Q: The target is a YrrS family protein from the Bacillus cereus group.

Target sequence: QEKGSQTNPSWKPIGTEQGAKPEMKFKEGTVDWSEMKKAISYAVDVPESQLIFDFIGNNGNNKAYGNVRDKQSNKKYKVNIDWVENQGWKPASVQVVK

Starting nanobody sequence: QVQLQESGGGLVQAGGSLRLSCAASGTDKDIHTMGWYRQAPGKERELVASITYFGSTNYADSVKGRFTISRDNAKNTVYLQMNSLKPEDTAVYYCAVRESFYYSGGKPKYYWGQGTQVTVSS

Predicted starting complex, target first:
């Protein structure tokens, strides 16, 4: 677990159109991509249009992460997200990075 | 529906201190941003201080260095320590919670407390 990462126990899965498991497609235009962006935006409480998604990648079975920047504050975040069966991606941690 | 319970207002002499508290309850939605606004007679409600779940703060220029916002995430409670109070700080102080942008569709949506009067005499 990364030093300086924070969690919010009230985080909930964001819902899914996929079902029990994600297809884990890391390509823009896919359902996976859309749902991962929603979960990352939710975790940092910044609208998707205000974020730059520098990278979204694989973090193990049914796990993903994103490196994002807030266009207004210039803050950078690393966000881990975990899949919840039939419920979609749930934020797992947020780290403010330099 | 979020319920906000404020306390700590009152009458104090200039130069004195007060500590406001506000506990949020009644929701299973995450509360990311909490804060304090104030409204003096004849003026618009203005931000005093806000704090995110992860501790990032924002202060009005008029209170920087005198007021400190903090929160206890386990209790969903936000605090405002107000030091070096001036008569110009006299206002009704409102606790506020902003709904996560995920639930509000990207539009700011606030829940407000009933307000607590702070009166600073000279």

A: All structures and outcomes discussed here are computed predictions, and none has been confirmed by experiment.

Q: With residues numbered sequentially along each chain, what do the binder mutations Y53S in CDR2 and F101R in CDR3 do?

A: Computed binding goes down sharply. Y53 rests against target N8, while F101 lies against target D45 and P47 and makes a backbone hydrogen bond to D45. The mutant has no reliable pose, so lost ring packing is only a plausible cause. The starting sequence remains the working design.

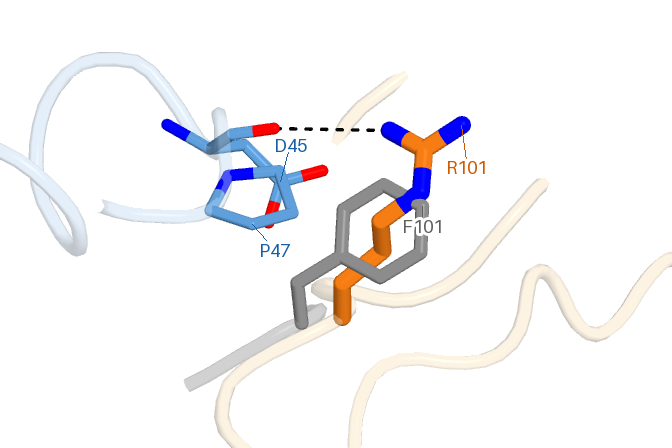
Binder F101R, with the old side chain in gray, the new one in orange, and target D45 and P47 in blue. In every panel, a dashed line is a polar contact in that particular model; the text counts only contacts that most of the models share.

Q: What about T33S in CDR1 with Y53K?

A: That binder is far less likely to bind, by the model, and cannot be placed with confidence. T33 only grazes target D45, so replacing the ring beside target N8 with a flexible, charged lysine may matter more.

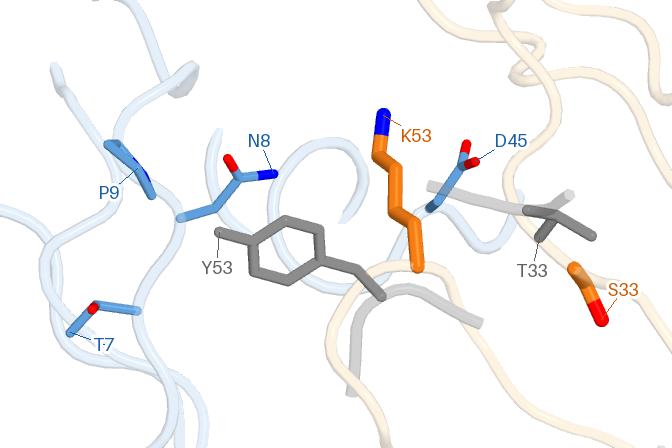
Binder Y53K and T33S with target T7, N8, P9 and D45.

Q: How do S56T in CDR2 and Y103F in CDR3 fare?

A: Computed binding goes down. S56 hydrogen bonds to target K75, and Y103 brushes target K12 and Y42. Adding a methyl and removing a hydroxyl are small changes, yet the pose becomes uncertain, and the contacts do not say why.

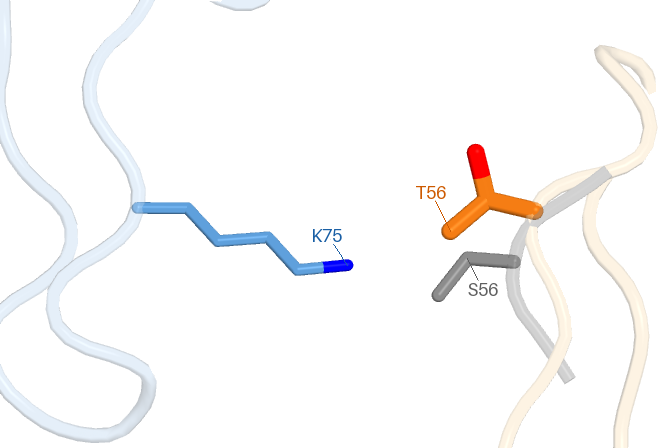
Binder S56T beside target K75.

Q: And F54N in CDR2 with R98K in CDR3?

A: The pair sends computed binding steeply down. F54 sits against target Q6, W11 and V94, and R98 forms a salt bridge with target D45. No dependable pose emerges. Asparagine probably covers that largely hydrophobic patch poorly, and lysine keeps arginine's charge without its reach.

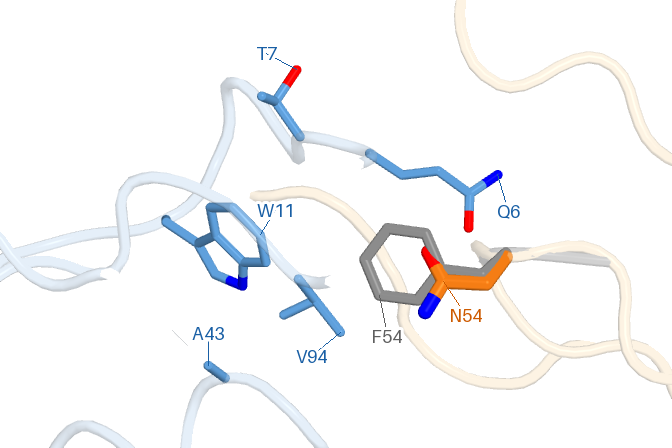
Binder F54N, overlaid on the earlier design's pose, with target Q6, W11, A43 and V94.

Q: What happens with Y53D and, in CDR3, Y102R?

A: By the model, the nanobody is less likely to bind. Y102 lies against target I14 and Y42 and hydrogen bonds to the I14 backbone. Charged groups may be poor substitutes for the rings here and at target N8, though their placement is unresolved.

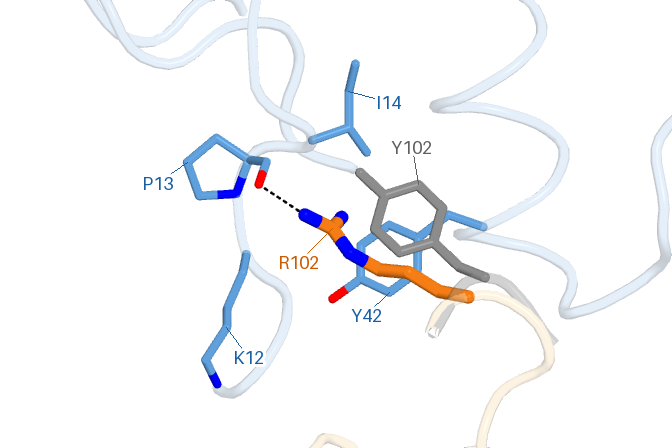
Binder Y102R near target K12, P13, I14 and Y42.

Q: What comes of D30Q in CDR1 with Y103M?

A: Computed binding falls a long way. D30 touches target S10 and Y42 and hydrogen bonds to the latter, which binder Y103 also skims. Both mutations could disturb the fit around that target tyrosine, but there is no trustworthy structure to check.

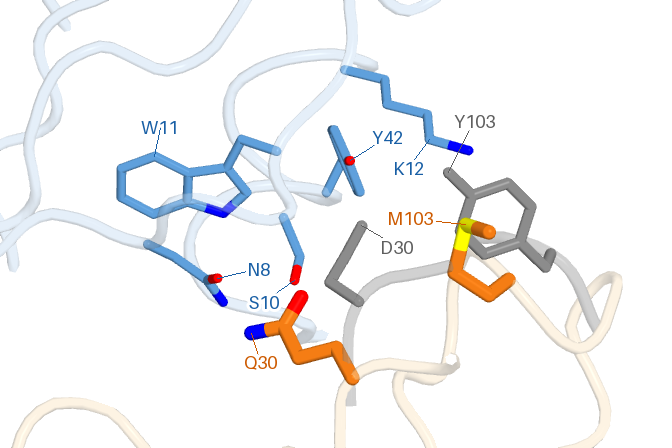
Binder D30Q and Y103M with target N8, S10, W11, K12 and Y42.

Q: How about Y53P with F101H?

A: This variant is much less likely to bind, by the model, and its position is unclear. Proline removes the aromatic ring at target N8 and constrains the backbone. Histidine offers target P47 a smaller, more polar ring. Either could be responsible.

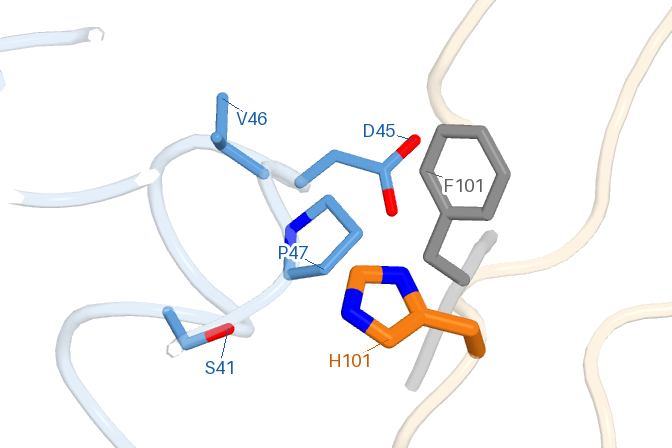
Binder F101H beside target S41, D45, V46 and P47.

Q: What does K29I in CDR1 do alongside Y53L?

A: Computed binding drops heavily, with no settled pose. K29 has no consistent partner on the target, which casts suspicion on leucine replacing the flat ring at target N8. An indirect effect on the shape of CDR1 is also possible.

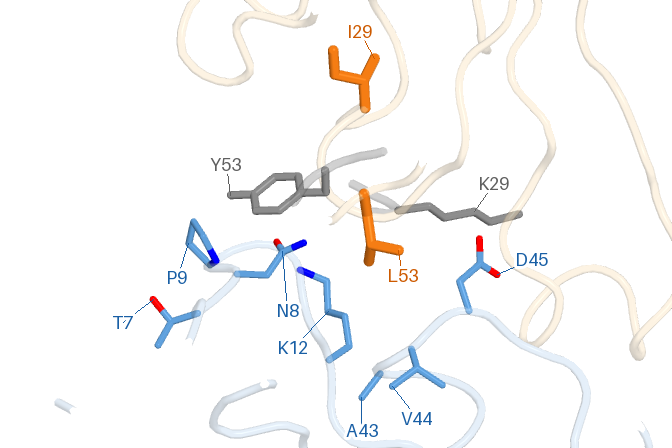
Binder Y53L and K29I with target residues including T7, N8, K12 and D45.

Q: And S56G with Y103K?

A: The model rates it less likely to bind and gives no firm placement. Glycine lacks the hydroxyl that bonds to target K75, and the new lysine might bring a like charge near target K12.

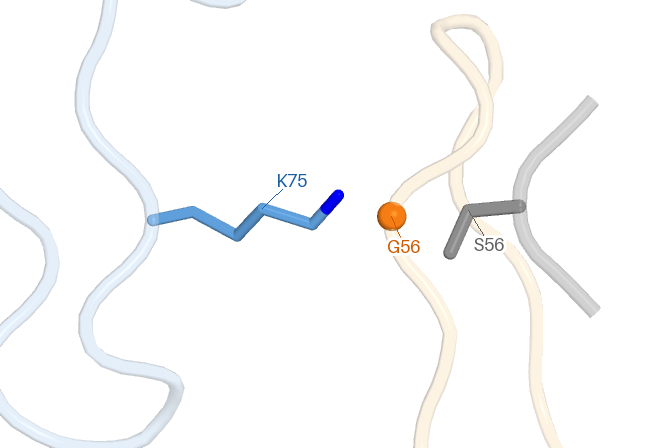
Binder S56G next to target K75.

Q: What is the result of Y53N with S56Y?

A: Computed binding goes far down. The ring at target N8 and the small hydrogen bond partner of target K75 are both replaced. Tyrosine may be too bulky at binder position 56, but the complex is too uncertain to show that.

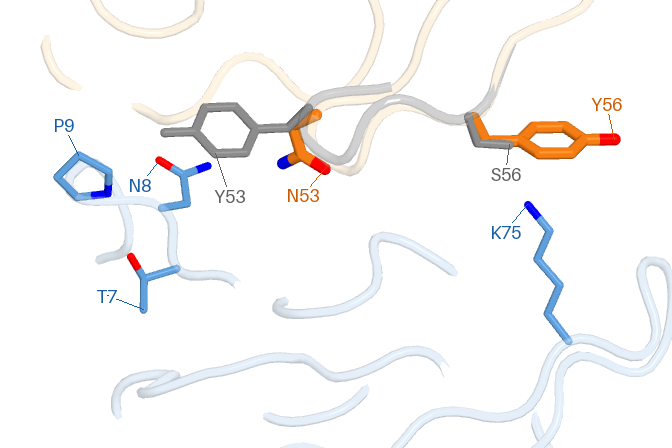
Binder S56Y and Y53N, overlaid on the earlier design's pose, with target T7, N8, P9 and K75.

Q: What about F54I with F101D?

A: Together they leave the binder far less likely to bind, by the model, and without a reliable pose. Isoleucine is hydrophobic but lacks a broad face for target W11 and V94, while aspartate could be repelled by target D45.

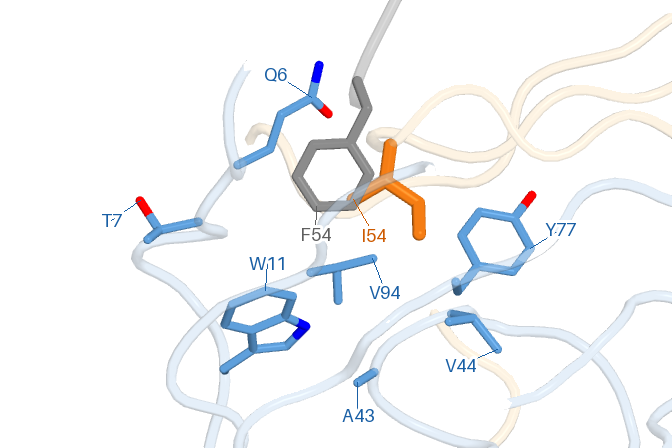
Binder F54I among target Q6, W11, A43, Y77 and V94.

Q: How do S56I and F101Y fare?

A: Computed binding goes up, and this becomes the working design. I56 trades the hydrogen bond to target K75 for packing against target Y77 and V96. Y101 keeps the old contacts with target D45 and P47, and binder F54 gains a backbone hydrogen bond to target Q6. The added hydrophobic contact is a reasonable explanation, though neither mutation is tested alone.

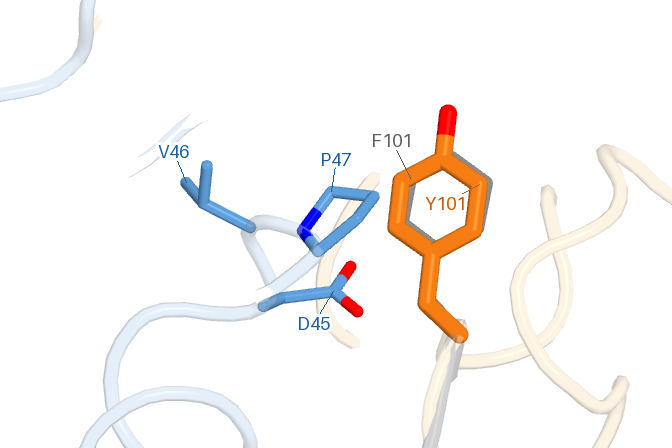
Binder F101Y with target D45, V46 and P47.

Q: On that background, what do Y53T and Y102L do?

A: They take computed binding down sharply, so neither is kept. Y102 now lies against target K38 as well as I14 and Y42, and Y53 still meets target N8. The mutant cannot be placed reliably, perhaps because smaller side chains cover both sites poorly.

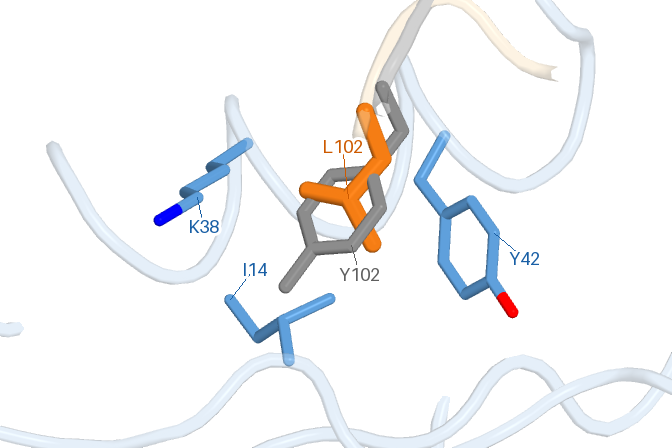
Binder Y102L with target I14, K38 and Y42.

Q: What about D30F with Y102F?

A: The result is more likely to bind, by the model, and both mutations enter the working design. F30 gives up the contact with target S10 and the hydrogen bond to Y42, and nestles against target N8, W11 and Y42. F102 loses the bond to the target I14 backbone but keeps its packing.

Elsewhere, binder Y53 gains contact with target T7, while binder F54 reaches target V96 and loses its backbone bond to Q6. Covering the target's aromatic residues may outweigh the lost hydrogen bonds.

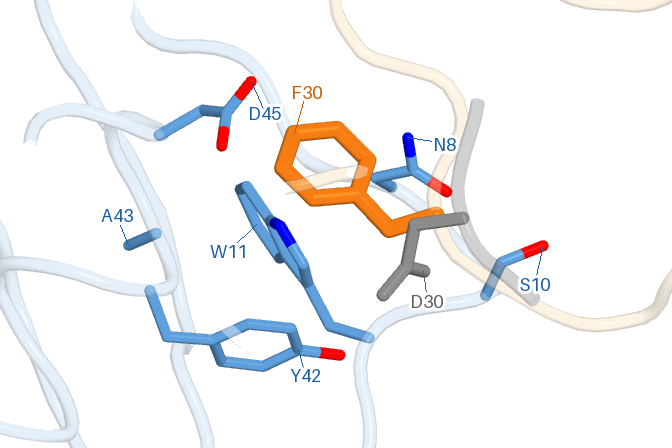
Binder D30F among target N8, S10, W11, Y42 and A43.

Q: What happens with K29F and the reversal F102Y?

A: Computed binding goes down steeply, and the pair is dropped. Y102 regains its bond to the target I14 backbone. K29 had been skimming target S10 and K12, whereas F29 finds no steady partner. Binder D28 loses its salt bridge and backbone hydrogen bond to target K12, and binder Y53 loses a hydrogen bond to the target T7 backbone. A shift in CDR1 may cost more than the restored bond returns.

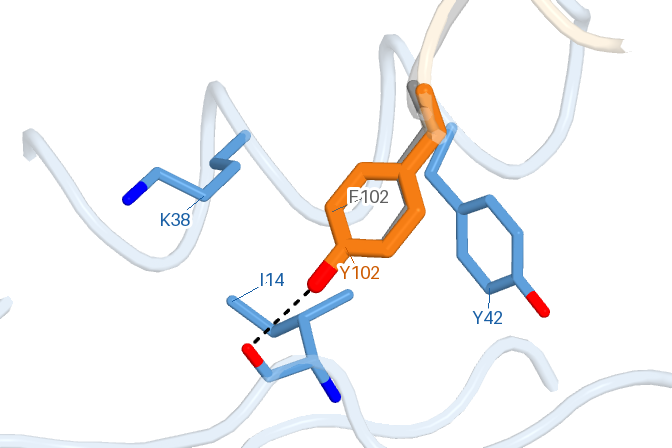
Binder F102Y beside target I14, K38 and Y42.

Q: And D28S in CDR1 with F54W?

A: By the model, this is less likely to bind than the working design, which stands. S28 only brushes target S10 and K12, losing the salt bridge and backbone bond to K12. W54 meets the same target residues as F54, namely Q6, W11, V94 and V96, so the missing charge pair seems the likelier cause.

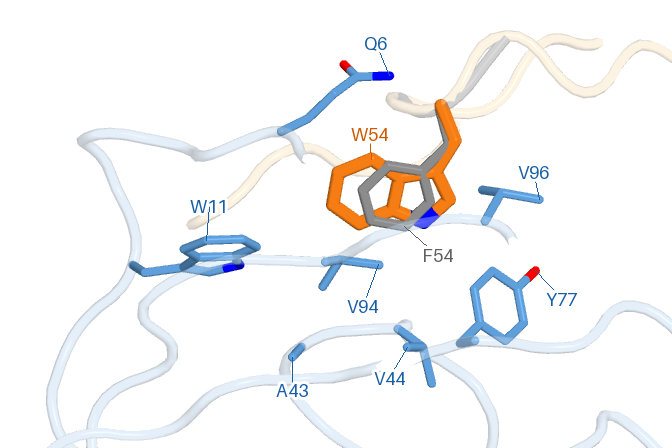
Binder F54W among target Q6, W11, Y77, V94 and V96.

Q: What does the round with I56Y and F102V give?

A: A large fall in computed binding, so neither carries forward. In the working design, I56 leans on target K75, and F102 on target I14, K38 and Y42. The new pose is uncertain, but valine may be too short to span its site, and tyrosine at binder position 56 again features in a losing pair.

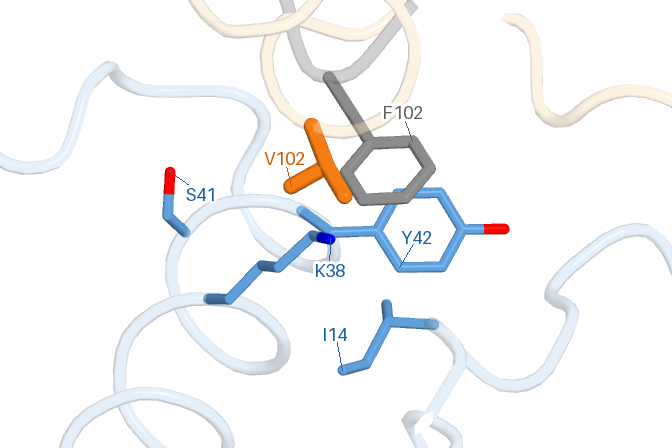
Binder F102V with target I14, K38, S41 and Y42.

Q: How about K29H with S100P in CDR3?

A: The nanobody becomes much less likely to bind, by the model, and the working design stays. Proline loses serine's hydrogen bond to target D45, and H29 loses lysine's light touch on target S10 and K12. Binder D28 again lets go of target K12, and binder Y53 no longer rests on target T7. A new hydrogen bond from binder Y103 to target Y42 apparently cannot compensate.

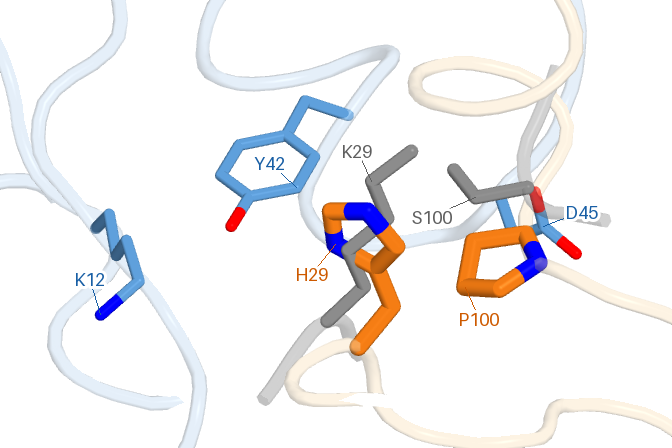
Binder S100P and K29H with target K12, Y42 and D45.

Q: What do Y53F and F54Y do?

A: Computed binding goes up, and both are kept. F53 loses the hydrogen bond to the target T7 backbone but still lies against T7 and N8. Y54 keeps target Q6, V94 and V96, gives up W11, and hydrogen bonds to the target A43 backbone. Binder F30 also gains contact with A43, and binder H32 a hydrogen bond to target D45. The hydroxyl may be more useful at position 54 than at 53, though the two effects are not separated.

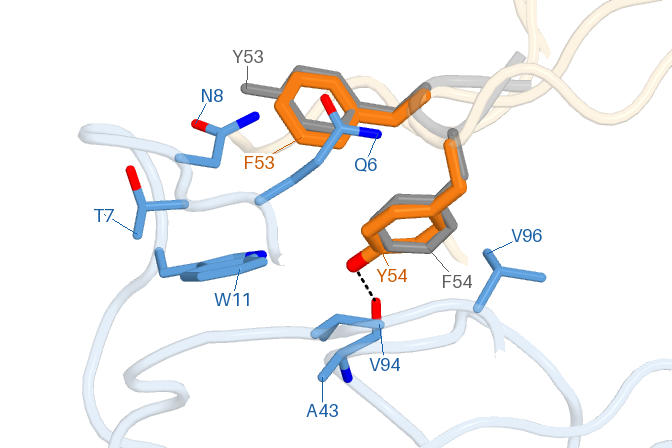
Binder F54Y and Y53F with target Q6, T7, N8, W11, A43, V94 and V96.

Q: Which design is best overall?

A: The one carrying D30F, Y53F, F54Y, S56I, F101Y and Y102F. By the model it is far more likely to bind than the starting nanobody, and its interface is predicted with confidence.

Final sequence: QVQLQESGGGLVQAGGSLRLSCAASGTDKFIHTMGWYRQAPGKERELVASITFYGITNYADSVKGRFTISRDNAKNTVYLQMNSLKPEDTAVYYCAVRESYFYSGGKPKYYWGQGTQVTVSS

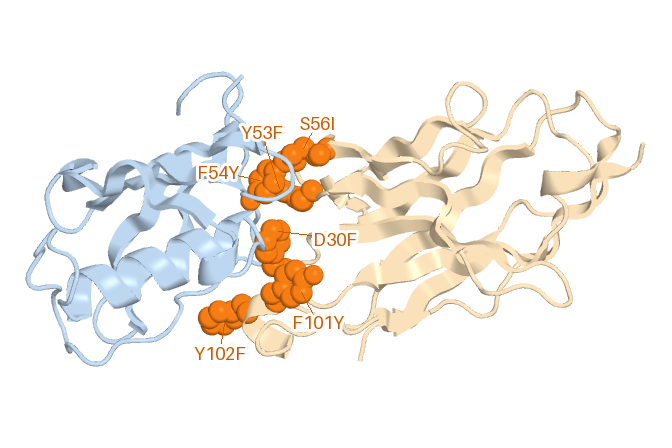
The whole final complex, with the target in pale blue, the binder in pale orange, and side chains that differ from the start as orange spheres.

Q: So what does this target want from a binder?

A: The predictions favor aromatic rings in all three binder loops. F30 covers target N8, W11, Y42 and A43, and F53 covers target T7 and N8. Y54 meets target Q6, V94 and V96 while bonding to the A43 backbone. Y101 lies against target D45 and P47, and F102 against target I14, K38 and Y42, with binder Y103 also on Y42. At binder position 56, the favored design has a medium-sized hydrophobic isoleucine against target K75 and Y77.

They also favor two polar anchors. Acidic binder D28 pairs with target K12, while target D45 takes a salt bridge from binder R98 and hydrogen bonds from binder H32 and S100.

The predictions argue against non-aromatic residues at binder positions 53, 54 and 102, charged residues or histidine at 101, and tyrosine at 56. They also favor leaving the anchors and neighboring K29 alone. Because every round pairs two mutations, these preferences are inferred, but the pattern is to keep the rings and charge pairs, and to give up a hydrogen bond only when the design gains packing or another bond in return.